The starting design is a nanobody that rests on a largely helical face of Apoptosis inhibitor 5, touching it mainly through CDR1 and CDR3. Every structure and binding effect here comes from computation, and none from measurement. Residues are numbered sequentially along each chain, not by an antibody scheme.

Target: MAETSDDSPDVEKLYEYGERLNDAKDKFQHASDYEAILKATEEGSVKVKQLAAQLVPKFFKYFPTLSDRALNRHLELCEDDELGVRVQAIRGLPLLCKENPEHLPRIVDALGLLLLPAGETVERDAVHKALMTLLRRDIKSEFFCDG

Starting binder: QVQLVESGGGLVQAGDSLRLSCAASGRTLILAPIGWFRQALGKEREFVAVISASGDSTYYTDSVKGRFTISRDNAKNTVYLQMNSLKPEDTAVYYCARGKMLASGISTRESEYDYWGQGTQVTVSS

The predicted pose of the binder on its target:
């Protein structure tokens, strides 16, 4: 079995972008690395898209000027043909509104719409888990206020 | 890659009905509004109808209001345009188009649609 399509230099570049962003003190100075990750969501291999599905939400809060593009690209990954890409992207949806509550309605709408056609058990479970993450976050917020 | 495919076009007589379908390869219609546009020979492409991602909102150009109905079946990843009481002036190539994911508003402007089908011919004879 040939695995050259999944071991491309593009996967290695994405790891490099992710590591630079992870290690950076002032992450906003690395917008070009984040833009490269967003571009990789468009035409990348399955492995590239799966990694991008992890990196986009991880660094989302640091790039507010790119937030609309990042959100749109991530939602595209939630509809990718490959189940593994979709599941990884769905798992990342709660992070897109963790520090950015203005996105919560759009993320909840996306999760609700994705639940209806989900025929695969693992995909349905990912949607359910993401919704539960958001619900638990709201409960912690109210509990925190009560002391 | 998103690819949209229209079907259901053909030659009919005035007063007839047709149902157009818009399907995407893969799963690319669930989170986006879908619009129908048409282009008659020698004319600019014009807006016909749009449906929101949820299906809760629709909007129609005045000339088709009451005659055309847009609907969607997200389980089948398909959008439909039911065209009743067809008139010769409805003759055109009909295109479906996908808008930005979960856009807060529906739009009649072509610039708000990022993917387009190849088109299906509808011809209405007198």
């Amino acid at each position: 079995m040939a695995e050259t399509s999944d071991d491309s230099p593009d996967v290695e570049k994405l790891y490099e972008y992710g590591e630079r962003l992870n290690d950076a003190k002032d992450k906003f100075q690395h917008a070009s690395d984040y833009e490269a990750i967003l571009k990789a969501t468009e035409e990348g291999s399955v492995k590239v898209k799966q990694l991008a599905a992890q990196l986009v939400p991880k660094f989302f809060k640091y790039f507010p000027t790119l937030s609309d593009r990042a959100l749109n690209r991530h939602l595209e990954l939630c509809e990718d043909d490959e189940l593994g890409v979709r599941v990884q992207a769905i798992r990342g949806l709660p992070l897109l509104c963790k520090e950015n509550p203005e996105h919560l309605p759009r993320i909840v709408d996306a999760l609700g719409l994705l639940l209806l056609p989900a025929g695969e058990t693992v995909e349905r479970d990912a949607v359910h888990k993401a919704l539960m993450t958001l619900l638990r976050r709201d409960i912690k917020s109210e509990f925190f206020c009560d002391g | 890659q998103v690819q949209l495919v229209e079907s259901g076009g053909g030659l009919v007589q005035a007063g007839d009905s047709l149902r157009l379908s818009c399907a995407a390869s893969g799963r690319t219609l669930i989170l986006a509004p879908i619009g129908w546009f048409r282009q008659a020979l020698g004319k600019e492409r014009e807006f016909v109808a749009v449906i929101s991602a949820s299906g809760d909102s629709t909007y129609y150009t005045d000339s088709v209001k009451g005659r055309f109905t847009i609907s969607r079946d997200n389980a089948k990843n398909t959008v439909y345009l039911q065209m009743n009481s067809l008139k010769p002036e409805d003759t055109a190539v009909y295109y479906c188009a996908r808008g930005k994911m979960l856009a807060s508003g529906i739009s009649t402007r072509e610039s708000e649609y990022d993917y387009w089908g190849q088109g299906t011919q509808v011809t209405v004879s007198s």

In CDR1, the binder's L31 nestles among the target's L75, E79, A110, L113 and L114, its I30 leans on L113 and P117, and both make backbone hydrogen bonds to E79. Its R27 forms a salt bridge with the target's E123 while lying against the like-charged R86. In CDR3, M101 lies across the target's L75, E76 and E79, and R98 pairs with E76, which also has the binder's acidic D114 nearby. Each step makes one or more swaps in the binder and is compared with the running best, initially this design.

Problem: Is predicted binding gained or reduced with I to M at position 30?

Solution: Reduced. The branched isoleucine sits against the target's L113 and P117, whereas the methionine variant cannot be placed reliably. A longer, more flexible chain may fit that greasy patch less snugly. I30 stays.

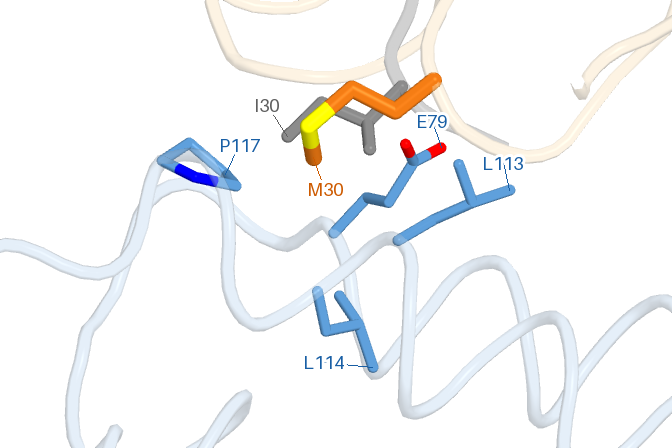
I to M at position 30 near the target's E79, L113 and P117, with the old side chain gray, the new one orange and target residues blue. These views use one predicted model apiece and draw its polar contacts as dashes; the text follows the consensus of the predictions, so the two can differ.

Problem: Tell me whether the variant with M to F at position 101, L to P at 102 and A to P at 103 gains or loses predicted affinity.

Solution: It loses a great deal. M101 hydrogen bonds through its backbone to the target's R106, L102 grazes L75 and R106, and A103 has no lasting contact. No dependable pose emerges afterward. Consecutive prolines could distort CDR3, though the swaps cannot be judged separately.

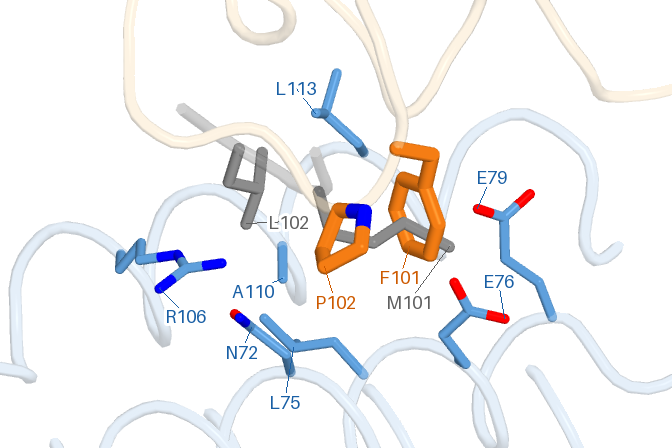
M to F at 101 and L to P at 102, near the target's L75, E76 and R106.

Problem: Estimate whether G to S at position 26, I to P at 30 and L to V at 31 improve, impair or maintain binding.

Solution: They likely impair it severely. G26 only skims the target's D81, but I30 and L31 form CDR1's hydrophobic center. The new arrangement is uncertain; valine may reach less deeply, and proline lacks a backbone NH to offer the target's E79.

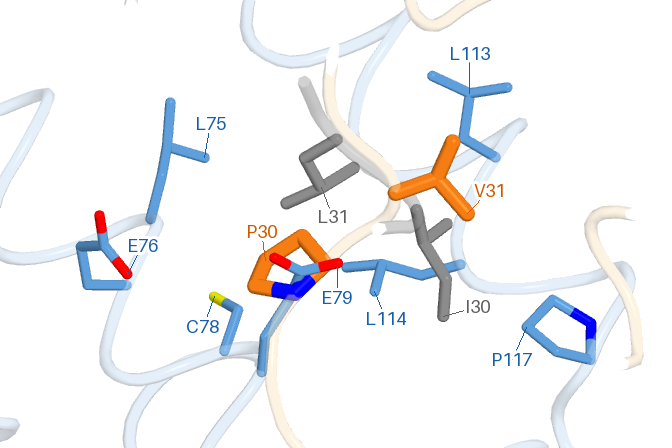
L to V at 31 and I to P at 30, overlaid on the earlier pose by the target's L75, E79 and L113.

Problem: In the model, do L to F at position 29, M to G at 101 and L to P at 102 disrupt association?

Solution: Yes, predicted association is badly disrupted. L29 and L102 touch the target only lightly, while glycine removes the side chain covering its L75, E76 and E79. With no settled pose, the cause cannot be narrowed to one swap.

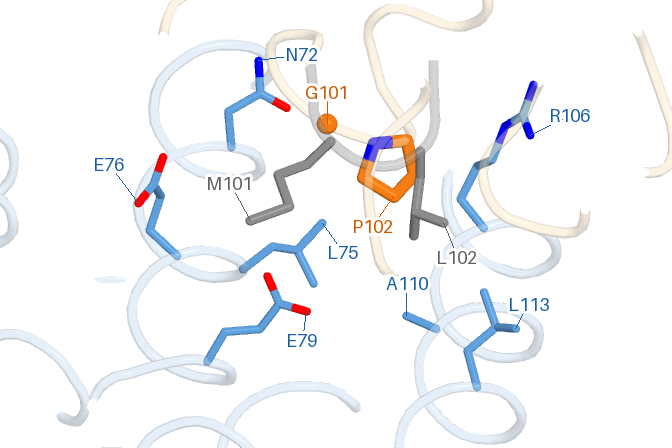
L to P at 102 and M to G at 101, near the target's L75, E76 and E79.

Problem: Are R to I at position 27, I to T at 30 and A to T at 53 expected to enhance or reduce affinity?

Solution: They are expected to reduce it sharply. Isoleucine cannot keep the salt bridge to the target's E123, and threonine brings polarity to the patch at L113 and P117. A53, in CDR2, merely brushes L113. These are possible costs only, since the variant's placement is unresolved.

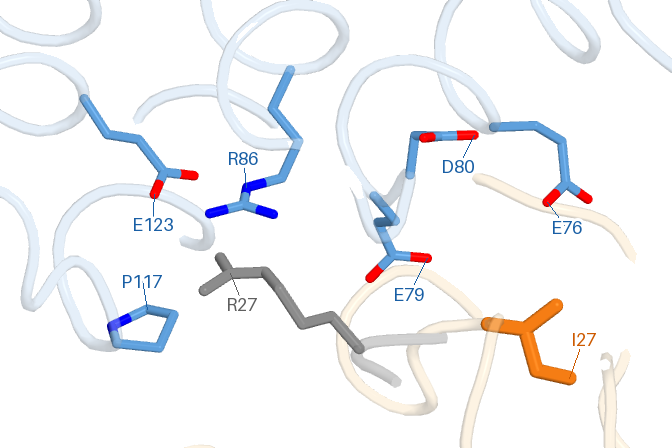
R to I at 27, overlaid on the earlier pose by the target's R86 and E123.

Problem: Explain whether R to L at position 27, S to T at 54 and L to F at 102 gain or lose predicted affinity compared with the running best.

Solution: They lose heavily, and leave no trustworthy pose. S54 and L102 are peripheral, near the target's L113 and L75 respectively. Removing the charge that pairs with its E123 is a plausible cost, but is not isolated.

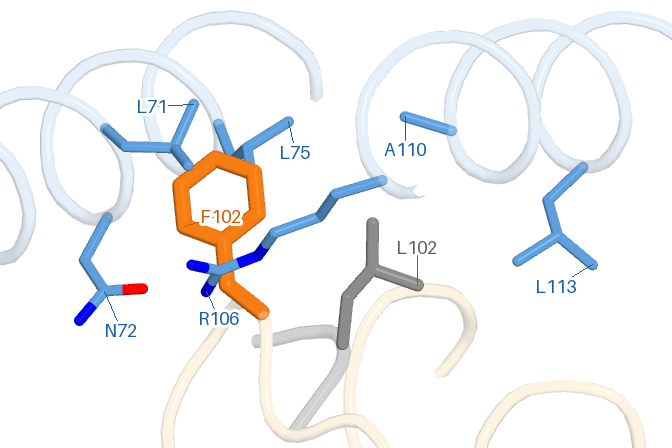
L to F at 102, overlaid on the earlier pose by the target's L75 and R106.

Problem: Is modelled binding gained or reduced with R to L at position 98, L to E at 102 and Y to A at 115?

Solution: Greatly reduced. Leucine cannot replace R98's salt bridge to the target's E76, which Y115 also brushes. The new contacts are unknown, but trading away a positive charge and adding a negative one probably suits this acidic helix poorly.

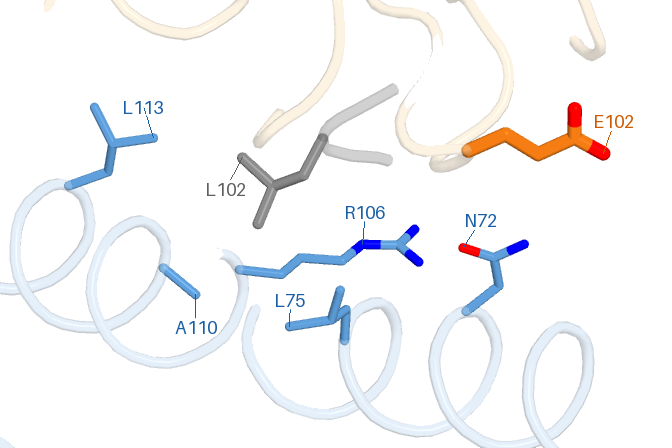
L to E at 102, overlaid on the earlier pose by the target's N72, L75 and R106.

Problem: Tell me whether M to F at position 101, alone, gains or loses predicted affinity.

Solution: It loses affinity. Methionine can bend along the target's L75, E76 and E79, while the phenylalanine variant finds no clear seat. A rigid ring may be too bulky here.

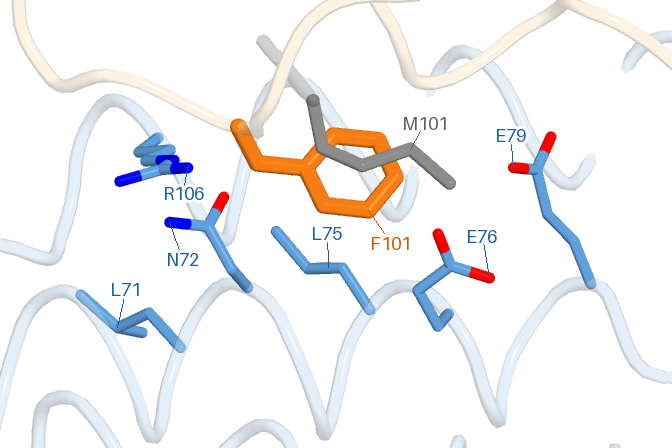
M to F at 101, near the target's L75, E76 and E79.

Problem: Estimate whether G to P at position 26 improves, impairs or maintains binding.

Solution: It likely impairs binding. Proline presses against the target's D81, which glycine scarcely reaches, and the binder's T28 gains a hydrogen bond to E79. However, R27 leaves the target's R86 and E123. Stiffening may reshape CDR1 unfavorably, although these mixed changes do not settle the cause.

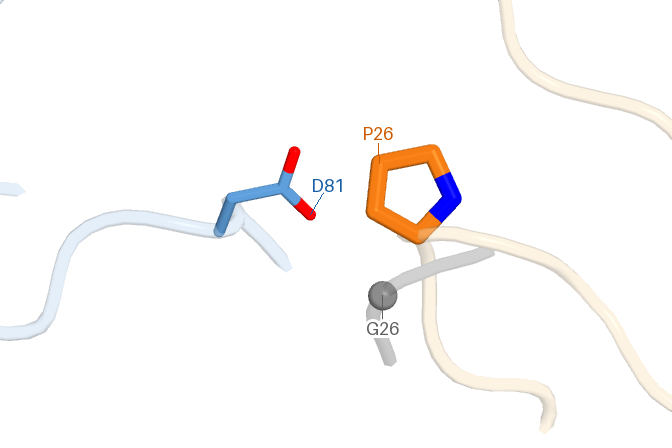
G to P at 26, beside the target's D81.

Problem: Are R to P at position 27, A to N at 53 and Y to I at 115 predicted to disrupt association?

Solution: Yes, severely, and the model offers no firm placement. A53 and Y115 sit at the margins, by the target's L113 and E76. Proline both removes the partner for its E123 and constrains CDR1, either of which might contribute.

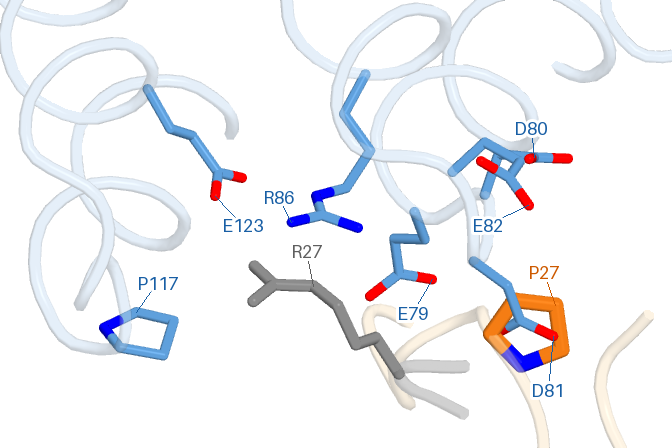
R to P at 27, overlaid on the earlier pose by the target's R86 and E123.

Problem: Are T to K at position 28, L to Y at 31 and A to G at 53 expected to enhance or reduce affinity?

Solution: They are expected to reduce it greatly. T28 and A53 make only glancing contact, whereas L31 is enclosed by the target's leucines and A110. A larger, hydroxyl-bearing ring may not fit there, though no reliable pose confirms this.

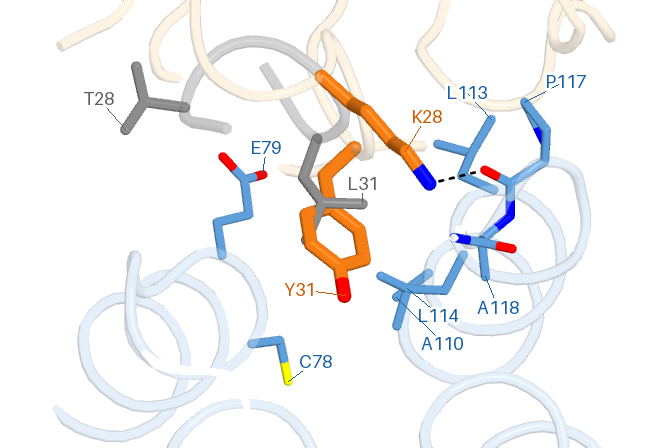
L to Y at 31 and T to K at 28, near the target's E79, L113 and L114.

Problem: Explain whether T to S at position 28, S to E at 54 and L to M at 102 gain or lose predicted affinity.

Solution: They lose much of it. The original residues just skim the target, at E79, L113 and the L75 and R106 pair respectively, and the variant's pose is uncertain. The contacts do not explain so large a drop.

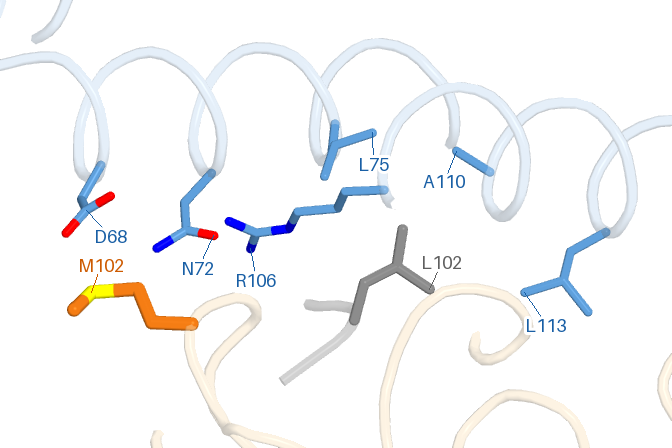
L to M at 102, overlaid on the earlier pose by the target's L75 and R106.

Problem: Is predicted binding gained or reduced with L to F at position 102 alone?

Solution: Neither; it is about unchanged. Leucine grazes the target's L75 and R106, while phenylalanine settles against D68, L71 and N72, with a backbone hydrogen bond to N72. More contact brings no clear benefit, so the swap is not kept. Its tolerance suggests that the earlier loss involving it depends on the accompanying swaps at 27 and 54.

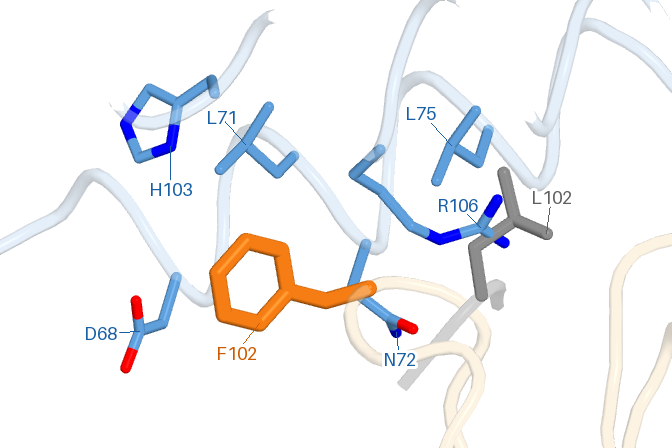
L to F at 102, with the old binder overlaid on the new pose by the target's D68, L71 and N72.

Problem: Tell me whether S to F at position 54 gains or loses predicted affinity.

Solution: It loses substantially. Serine only just reaches the target's L113, and the variant has no convincing pose. A ring beside a leucine sounds attractive, but may crowd this edge or disturb CDR2.

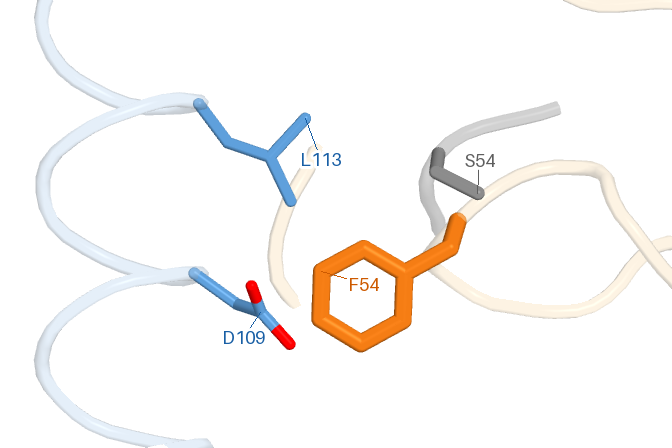
S to F at 54, near the target's D109 and L113.

Problem: Estimate whether L to F at position 29, alone, improves, impairs or maintains binding.

Solution: It likely impairs binding. Leucine hardly meets the target's E79, and phenylalanine leaves the placement unclear. Extra bulk may interfere with how CDR1 approaches that glutamate.

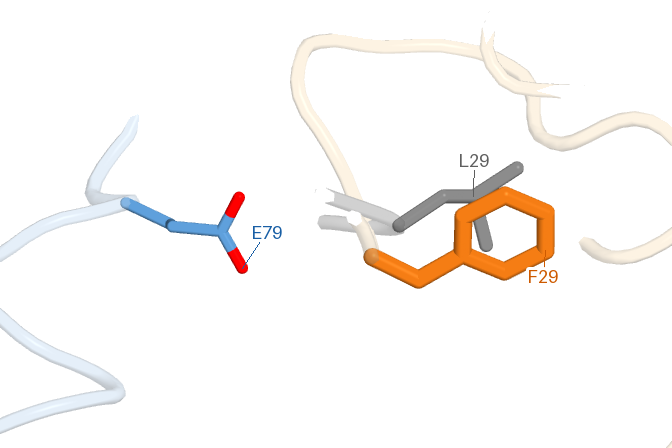
L to F at 29, beside the target's E79.

Problem: In the model, do R to S at position 27, L to F at 31 and Y to H at 115 disrupt association?

Solution: Yes, predicted association suffers badly. The swaps remove the charge facing the target's E123, enlarge the side chain among its leucines, and alter a light touch on E76. Without a dependable pose, their shares remain unknown.

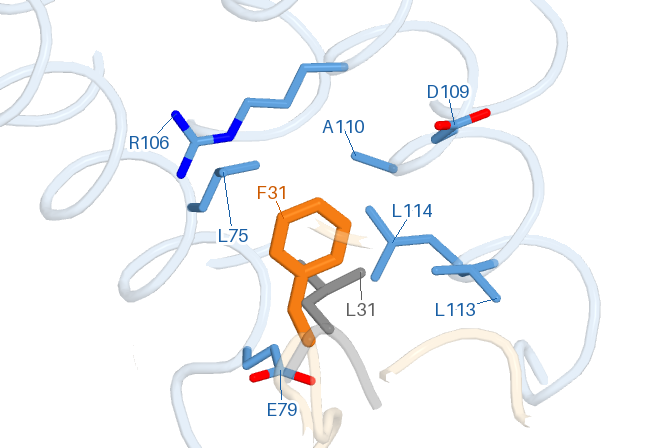
L to F at 31, overlaid on the earlier pose by the target's L75, A110 and L114.

Problem: Is K to S at position 100 expected to enhance or reduce affinity?

Solution: It is expected to enhance it, and this variant becomes the running best. Neither residue holds a steady contact, so the effect seems indirect, perhaps through CDR3's shape. The binder's A53 now rests on the target's L113, S104 hydrogen bonds to D109, and D114 no longer sits close to the like-charged E76. R27 loses its packing on R86 and its bridge to E123, so that bridge appears dispensable here.

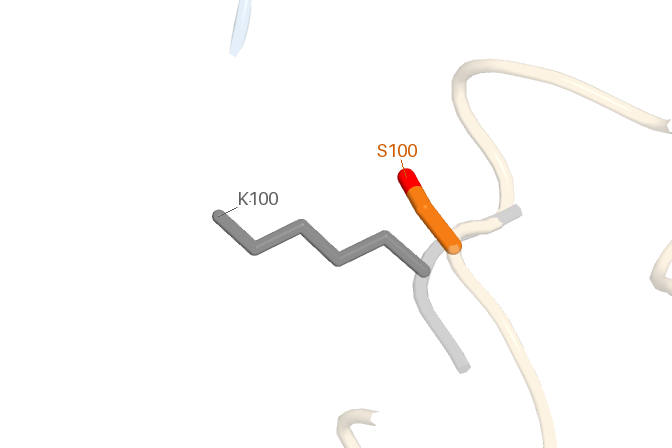
K to S at 100, with no target residue close enough to be drawn.

Problem: Explain whether L to G at position 29, M to G at 101 and A to M at 103 gain or lose predicted affinity compared with the running best.

Solution: They gain affinity, and all are carried forward. The pose shifts. G29 makes a backbone hydrogen bond to the target's E79, which leucine only brushes. G101 gives up methionine's packing and just grazes N72. M103 spreads over L75, R106, D109, A110 and L113, with a backbone hydrogen bond to R106, where alanine scarcely touches.

Elsewhere, R27 returns to the target's R86 and hydrogen bonds to the backbone of L114 and A118, while A53 leaves L113, L102 leaves D68, and L31 loses a backbone bond to R106. The glycines may let the loops reseat, with M103 replacing the lost packing, but no swap can take sole credit.

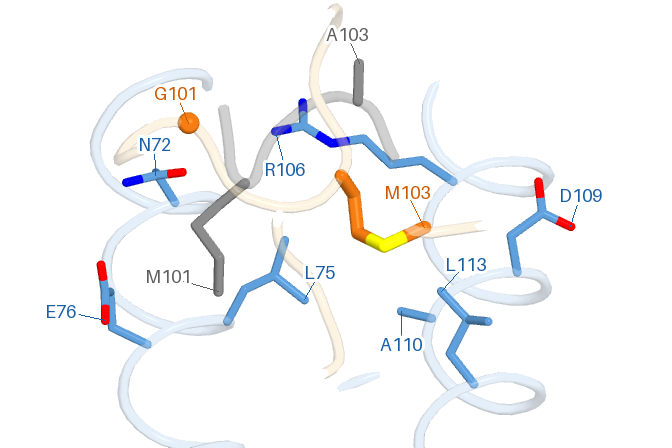
A to M at 103 and M to G at 101, near the target's L75, R106, A110 and L113.

The overall best carries G29, S100, G101 and M103. It is predicted to bind far better than the start, with a confidently modelled interface.

Final binder: QVQLVESGGGLVQAGDSLRLSCAASGRTGILAPIGWFRQALGKEREFVAVISASGDSTYYTDSVKGRFTISRDNAKNTVYLQMNSLKPEDTAVYYCARGSGLMSGISTRESEYDYWGQGTQVTVSS

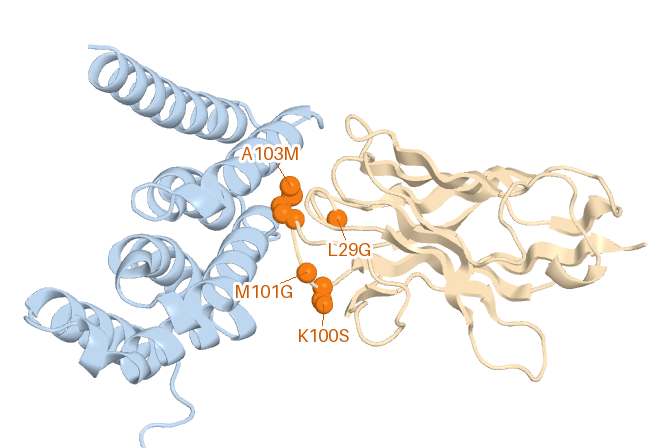
The whole final complex, with the target pale blue, the binder pale orange and side chains that differ from the start as orange spheres.

For this target, the predictions favor aliphatic side chains at binder positions 30, 31 and 103, covering the target's L75, A110, L113, L114 and P117. Around them, the best design keeps arginine at 98 for the target's E76 and E79, and at 27 for E123 and nearby backbone, despite the neighboring R86. Binder backbone at 29 to 31 hydrogen bonds to the target's E79, and backbone at 100, 102 and 103 engages N72 or R106.

The predictions also favor serine over lysine at binder position 100, and glycines at 29 and 101 when combined with methionine at 103. They argue against phenylalanine at 29, 54 or 101, methionine at 30 and proline at 26. Other loop prolines and replacements of R27, L31 or R98 fare poorly too, though only in combinations. Position 102 tolerates a ring without profiting from it.